# Substitutions in a minibinder against a DUF6916 protein

The target is a DUF6916 domain-containing protein from Chloroflexota, possibly one domain of it: MLDSLTSADFVPRLQEAFWLSYEPSAPAVEVELIEVTDLGDPPPAGYPIRRRPFSLVFRAPRTCHLPQRIYTLENHTLGQLDLFLVPIGPDSRGMCYEAVFT

The starting binder has 83 residues: MNLDFLDDLGLSDEQTKEAKQAFKDAYEELKEEGMSEEALEEFLEEGERQVNIQKGAKKDERLVKFLIAIAGALMLQFREANQ

The two are predicted to dock like this:
């Protein structure tokens, strides 16, 4: 499932809400997708690669202090995704987390 | 297990240990889930490949967090492939 996604699936989701959960009984945390970035150089001609890697950045409320781990995120269009999120520190509007697709 | 591909990335010793611990944690989790020795070797080889492809994208504190994110992403990728 995650292996079939590309940055193009996420670009239309910029500024959309994703609902992050880590416990069944806890309320989901609303986060916003704020960046989609393709990573790495294009491969040389004829060099096989599965997918160009990309990253996502989500913004959570400034008071959010989630540890780096796998979370389930839900988006109205994409459904449920399991993503490993790493806290990368706050910006001017909230606490930011990064996921990488390889 | 060989994590030497994380050396010489311009990180402090502490940051290098942090990145190595992330790859070690991912490796051990996959191993505890029953992944074969061959698949675990492929995980490490793919980790090295991805780090080499992407190491210029970030610097300093962003680089160590980026390496941790790569380890977690590969763990998920290999877990899904083994189902």
């Amino acid at each position: 499932m995650l292996d079939s996604l590309t940055s193009a699936d996420f670009v239309p989701r910029l500024q959309e809400a994703f609902w992050l959960s880590y416990e069944p009984s806890a309320p989901a945390v609303e986060v916003e997708l704020i960046e989609v970035t393709d990573l790495g150089d294009p491969p040389p001609a004829g060099y096989p690669i599965r997918r160009r890697p990309f990253s996502l950045v989500f913004r959570a409320p400034r008071t959010c202090h989630l540890p780096q781990r796998i979370y389930t995120l839900e988006n109205h269009t994409l459904g449920q995704l399991d993503l490993f999120l790493v806290p990368i520190g706050p910006d001017s509007r909230g606490m930011c987390y990064e996921a990488v697709f390889t | 297990m060989n994590l030497d591909f994380l050396d010489d990335l311009g990180l402090s010793d502490e940051q290098t240990k942090e990145a190595k611990q992330a790859f070690k944690d991912a490796y051990e989790e996959l191993k505890e889930e029953g992944m074969s020795e061959e698949a675990l070797e492929e995980f490490l080889e793919e980790g090295e490949r991805q780090v080499n492809i992407q190491k210029g994208a970030k610097k300093d504190e962003r680089l160590v967090k980026f390496l941790i994110a790569i380890a977690g992403a590969l763990m998920l990728q290999f877990r899904e492939a083994n189902q």

The site includes the target's strand residues Ile70, Leu83, Phe84, Val86, Ile88, Glu98 and Val100, and its loop residues Leu39, Pro53 and Thr102. The binder meets it mainly through helix 3, helped by helix 2 and the intervening loop.

All structures and binding effects here are computed by a prediction model, not measured. Each candidate is built from the current lead and compared with it. Residues belong to the binder unless assigned to the target.

## Arginine in place of Lys65, proline in place of Gly72

Problem: What do these helix 3 substitutions do?

Solution: Computed binding goes down sharply. Arg65 gains a salt bridge to target Glu98 but loses lysine's contacts with target Val86 and Pro87. Pro72 packs against target Phe84, and the pose shifts. Proline may distort the helix, though neither substitution is tested alone.

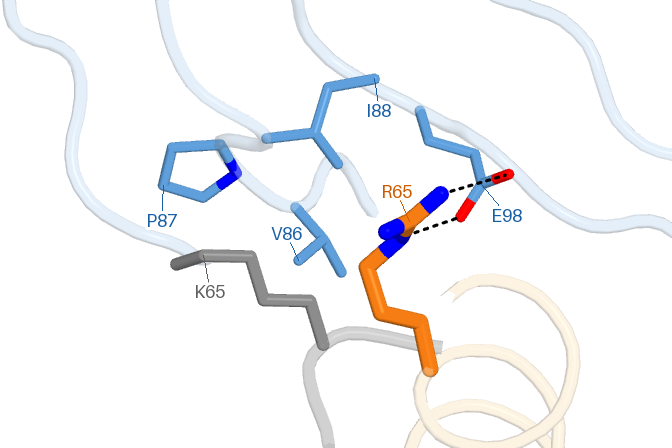
Arginine (orange) in place of Lys65 (gray), with target Val86, Pro87, Ile88 and Glu98 (blue). Dashes in these pictures mark polar contacts in a single prediction; some don't hold up in repeat predictions, and the text doesn't count them.

## Tyrosine in place of both Leu74 and Arg79

Problem: How does helix 3 take two aromatic rings?

Solution: The candidate ranks far worse. Tyr74 still meets target Thr102, while Tyr79 has no lasting contact. Leu76 leaves target Phe84, and Gln54 leaves target Pro53. These small rearrangements do not clearly explain so large a drop.

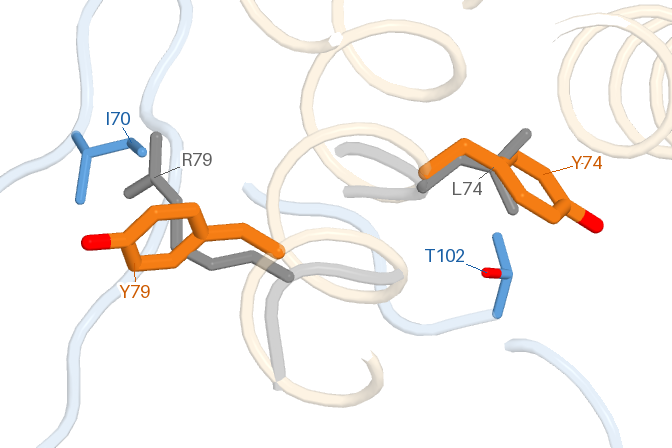
Tyrosines in place of Leu74 and Arg79, with target Ile70 and Thr102.

## Leucine in place of Gln54

Problem: What follows from removing this amide from helix 2?

Solution: The substitution is expected to enhance affinity. Leucine keeps glutamine's partners, target Leu39 and Pro53, and probably suits their nonpolar surfaces better. Elsewhere, Ile68 gains contact with target Gln68, while Leu74 leaves target Thr102. This becomes the current lead.

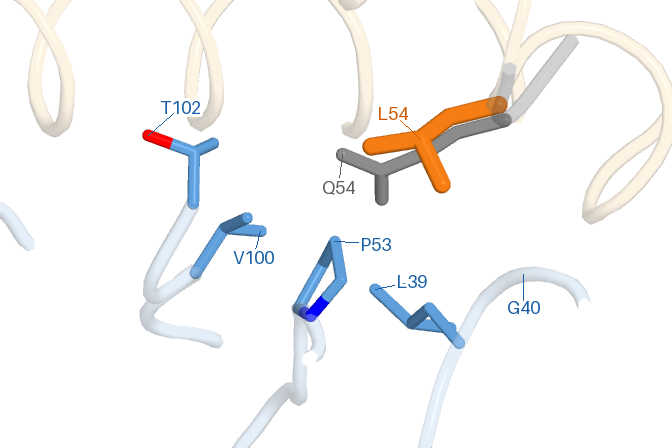
Leucine in place of Gln54, with target Leu39, Pro53 and Val100.

## Tyrosine in place of Gln50

Problem: Does a ring at this helix 2 position matter?

Solution: Computed binding is about the same. Tyrosine retains target Thr102 and reaches target Pro53, but Leu76 and Glu80 lose contacts at the target's N-terminus, perhaps offsetting the gain. The current lead stays.

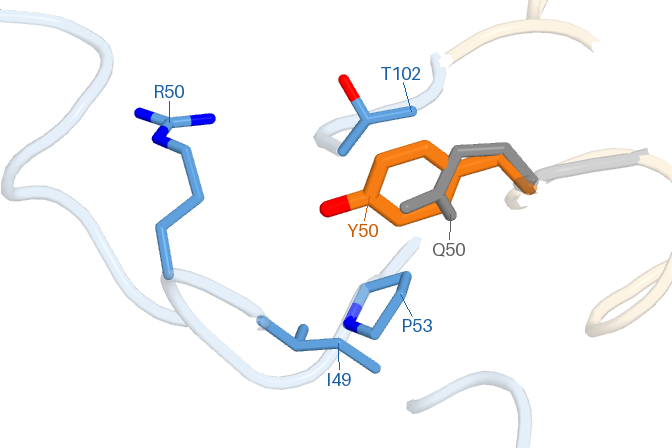
Tyrosine in place of Gln50, with target Arg50, Pro53 and Thr102.

## Tyrosine in place of Gln50, glutamate in place of Ala57

Problem: What if that ring comes with an acidic loop residue?

Solution: The candidate ranks better. Tyr50 again reaches target Pro53 and now hydrogen-bonds to the backbone of target Thr102. Where alanine only grazed target Leu39, Glu57 rests against it and hydrogen-bonds to the backbone of target Gly40. Since tyrosine alone changes little, glutamate likely makes the difference, alone or in partnership. Both enter the current lead.

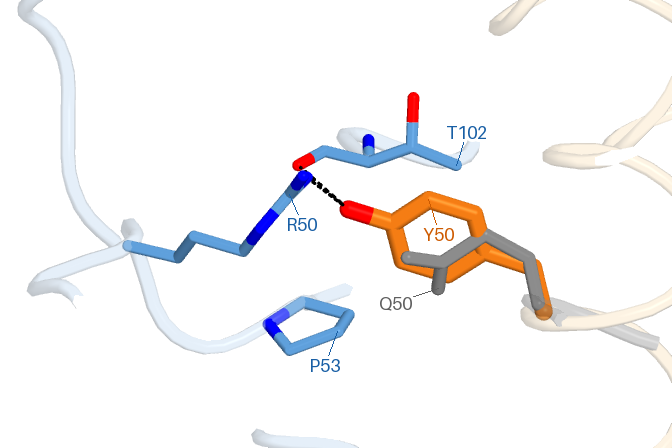
Tyrosine in place of Gln50, with target Arg50, Pro53 and Thr102.

## Leucine in place of Lys65

Problem: What happens when this helix 3 position loses its charge?

Solution: Predicted affinity hardly moves. Leucine preserves packing against target Val86 and Ile88 but gives up target Pro87, including the backbone hydrogen bond. Lysine's hydrocarbon stem may matter more than its charged tip. Lys65 stays.

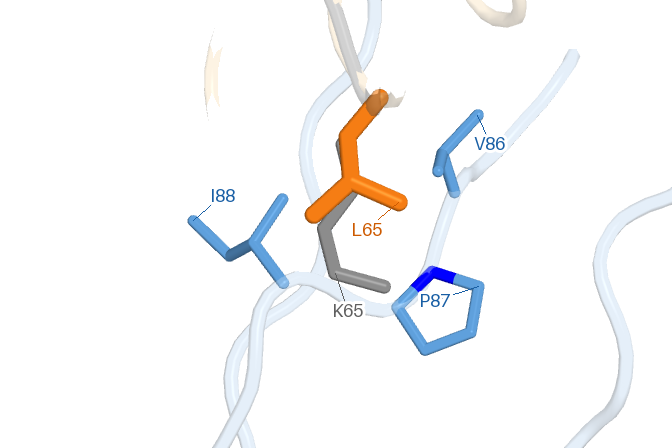
Leucine in place of Lys65, with target Val86, Pro87 and Ile88.

## Alanine in place of Ile68

Problem: How does trimming this helix 3 side chain affect the design?

Solution: The ranking is essentially unchanged. Alanine merely brushes target Gln68 and Val86, where isoleucine packed, and Lys65 loses target Pro87. These contacts appear dispensable, but with no gain, Ile68 remains.

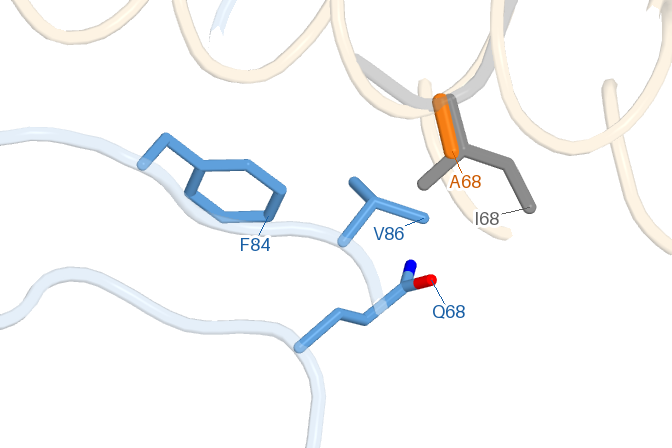
Alanine in place of Ile68, with target Gln68, Phe84 and Val86.

## Asparagine in place of Phe66, lysine in place of Ala73

Problem: What do two polar residues do on this face of helix 3?

Solution: By the model, the candidate is about as likely to bind. Asn66 trades packing on target Val100 for a hydrogen bond to target Glu98. Lys73 extends beyond target Val100 to Phe101 and Thr102, but nears the like-charged target Arg50 and Arg51. Arg49 gains contacts around target Tyr47, while Leu54 and Glu57 lose packing. Gains and losses may cancel, and neither substitution is kept.

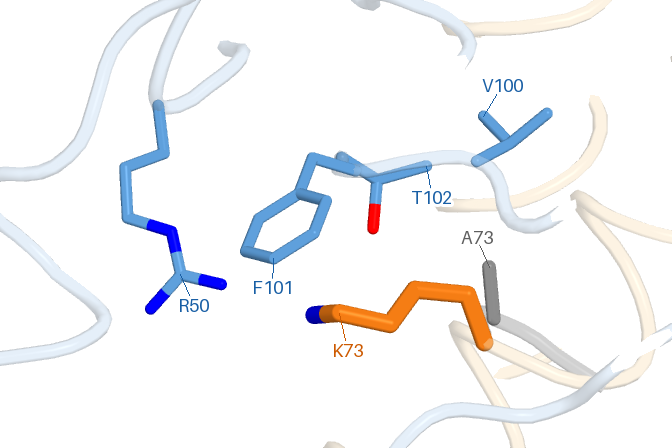
Lysine in place of Ala73, with target Arg50, Val100, Phe101 and Thr102.

## Phenylalanine in place of Arg49, tyrosine in place of Lys58

Problem: What if aromatics replace positive charges in helix 2 and the loop?

Solution: Computed binding goes up. Phe49 packs against target Arg50 as arginine did, without the like-charge pairing. Tyr58 gives up a salt bridge to target Glu98 and hardly reaches it. Relieved repulsion is a plausible cause, although the effects cannot be separated. Both join the current lead.

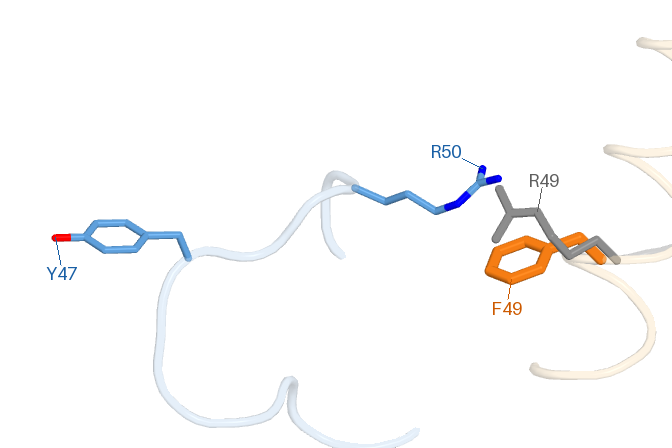
Phenylalanine in place of Arg49, with target Tyr47 and Arg50.

## Leucine in place of Tyr50

Problem: How does an aliphatic side chain compare at this helix 2 position?

Solution: It is expected to reduce affinity. Leucine still meets target Thr102 but cannot make the hydrogen bond that tyrosine forms with target Arg50 in the current lead. Met75 also leaves target Phe84. Polar capacity seems useful here, so Tyr50 stays.

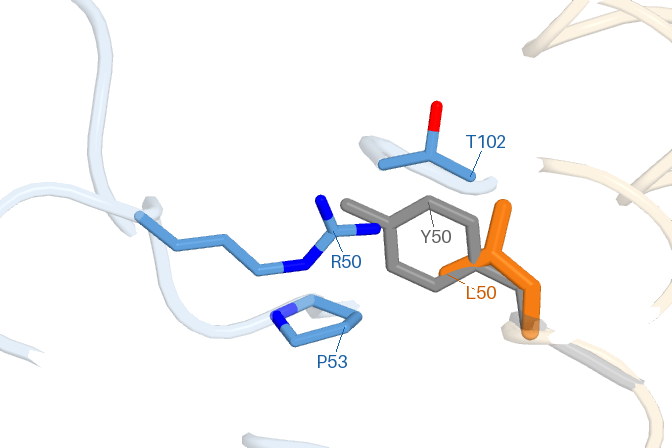
Leucine in place of Tyr50, with target Arg50, Pro53 and Thr102.

## Glutamine in place of Glu46, lysine in place of Arg62

Problem: What comes of conservative substitutions in helices 2 and 3?

Solution: The candidate is less likely to bind, by the model. Gln46 loses the salt bridge to target Arg50. Lys62, though still positive, loses both the bridge to target Glu98 and packing on target Ile88. Either loss could account for the decline.

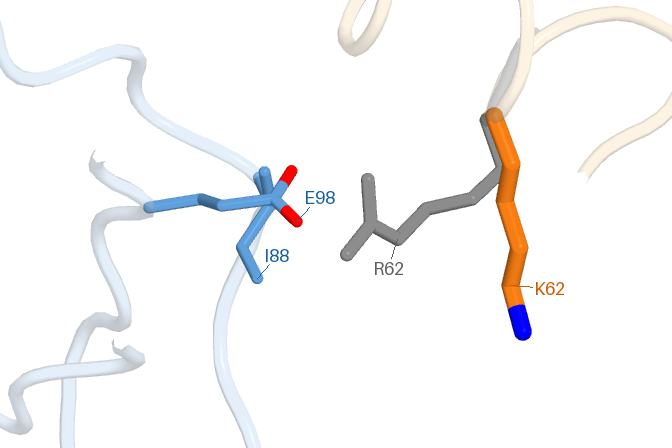
Lysine in place of Arg62, with target Ile88 and Glu98.

## Arginine in place of Leu54, valine in place of Gly72

Problem: How do a new charge in helix 2 and branching in helix 3 fare?

Solution: The ranking is far worse, and the model cannot place the binder reliably. Arginine may suit target Leu39 and Pro53 poorly, or valine may crowd target Phe84, which glycine just skims. Both explanations are tentative.

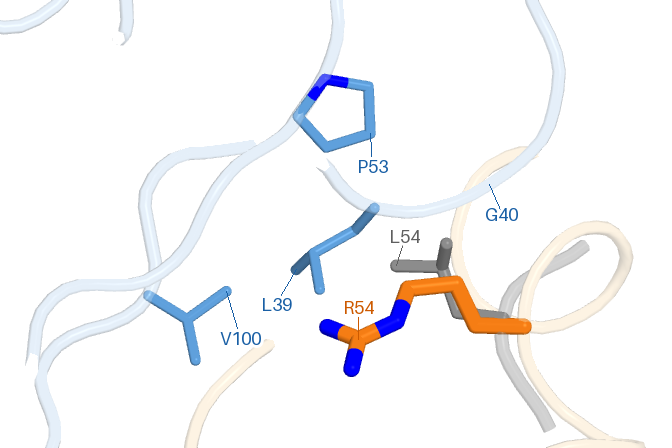
Arginine in place of Leu54, with target Leu39, Pro53 and Val100.

## Aspartate in place of Arg62, leucine in place of Ala73

Problem: What do charge reversal and added bulk do in helix 3?

Solution: Computed binding falls steeply, and the pose is uncertain. Aspartate would put a negative charge near target Glu98, formerly arginine's partner. Leucine may fit badly where alanine meets target Val100. Either could be responsible.

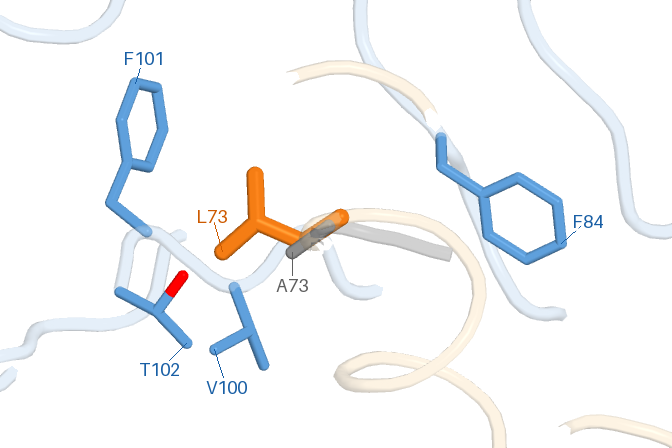
Leucine in place of Ala73, laid onto the earlier design's pose, with target Phe84, Val100, Phe101 and Thr102.

## Tryptophan in place of Phe49, leucine in place of Gly72

Problem: What happens with larger side chains in helices 2 and 3?

Solution: The candidate is much less likely to bind, by the model, and no dependable pose emerges. Tryptophan could disturb packing on target Arg50. However, every candidate replacing Gly72 ranks far worse, suggesting little room beside target Phe84, although each carries a second substitution.

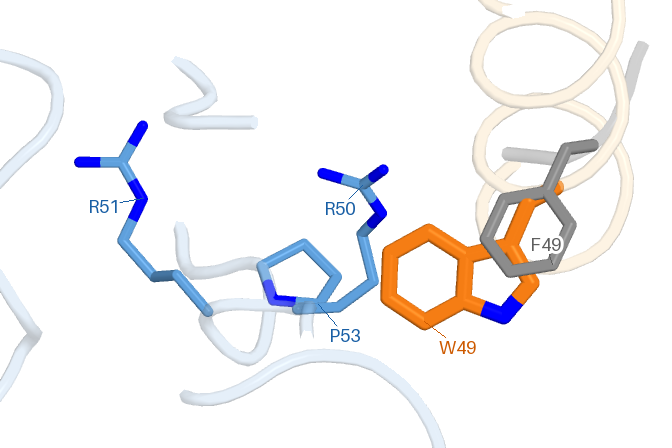
Tryptophan in place of Phe49, with target Arg50, Arg51 and Pro53.

## Phenylalanine in place of Tyr58, leucine in place of Ala73

Problem: How does this helix 3 leucine fare when the loop loses a hydroxyl?

Solution: The pair is expected to reduce affinity greatly. Phe58 gains contact with target Leu39. Leu73 meets target Phe101 and Thr102 instead of Val100, and Gln77 loses its hydrogen bond to target Thr102. Leucine, common to two large drops, is the likelier cause. Size alone cannot explain this, since flexible lysine is tolerated here alongside Asn66.

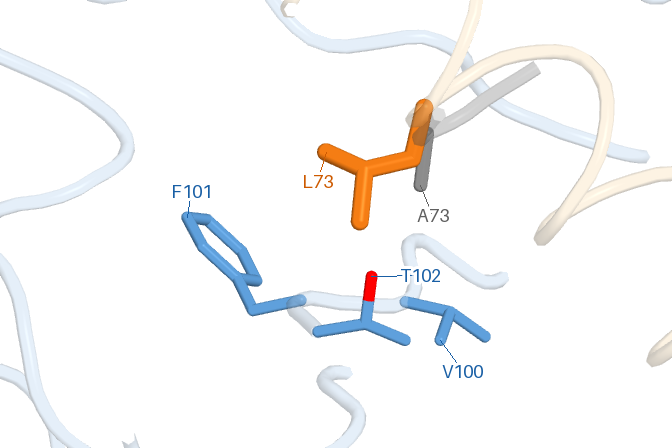
Leucine in place of Ala73, with target Val100, Phe101 and Thr102.

## Glutamate in place of Asp13, leucine in place of Tyr50

Problem: Does a helix 1 substitution alter the effect of Leu50?

Solution: The candidate ranks worse, as with Leu50 alone. Neither acid at position 13 holds a contact with the target, and leucine again forfeits the hydrogen bond to target Arg50, the probable cause.

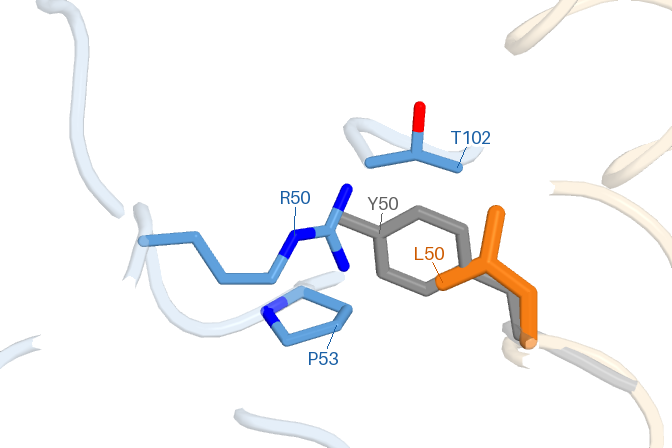
Leucine in place of Tyr50, with target Arg50, Pro53 and Thr102.

## The resulting design

The best design carries Phe49, Tyr50, Leu54, Glu57 and Tyr58. It ranks far better than the start, with a confidently predicted interface.

Its sequence is: MNLDFLDDLGLSDEQTKEAKQAFKDAYEELKEEGMSEEALEEFLEEGEFYVNILKGEYKDERLVKFLIAIAGALMLQFREANQ

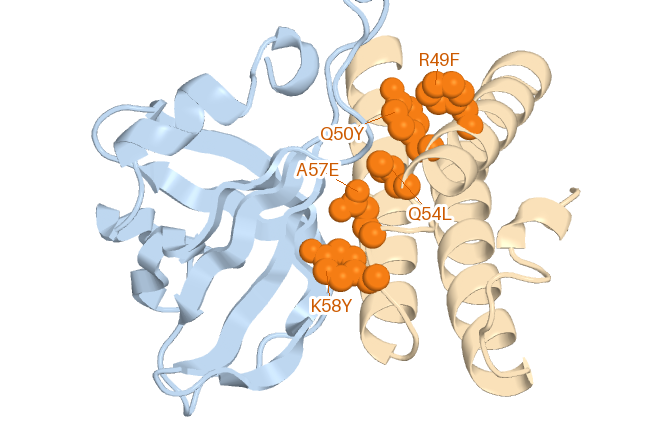
The final complex, with the target pale blue, the binder pale orange and the substituted side chains as orange spheres.

## What the target wants

The predictions favor nonpolar Leu54 against target Leu39 and Pro53, with Glu57 reaching the backbone of target Gly40. Around target Arg50, they favor acidic Glu46, uncharged aromatic Phe49 and hydrogen-bonding Tyr50. Arg62 supplies the positive partner for target Glu98.

Helix 3 carries the modelled core: Phe66, Ala69 and Ala73 cover target Val100, Met75 and Leu76 meet target Ile70, and Gln77 hydrogen-bonds to target Thr102. Position 65 tolerates leucine, and position 68 alanine.

The predictions argue against leucine at position 50. With less certainty, because the substitutions come in pairs, they also disfavor replacing Gly72, putting leucine at 73, combining tyrosines at 74 and 79, and breaking the salt bridges from Glu46 and Arg62.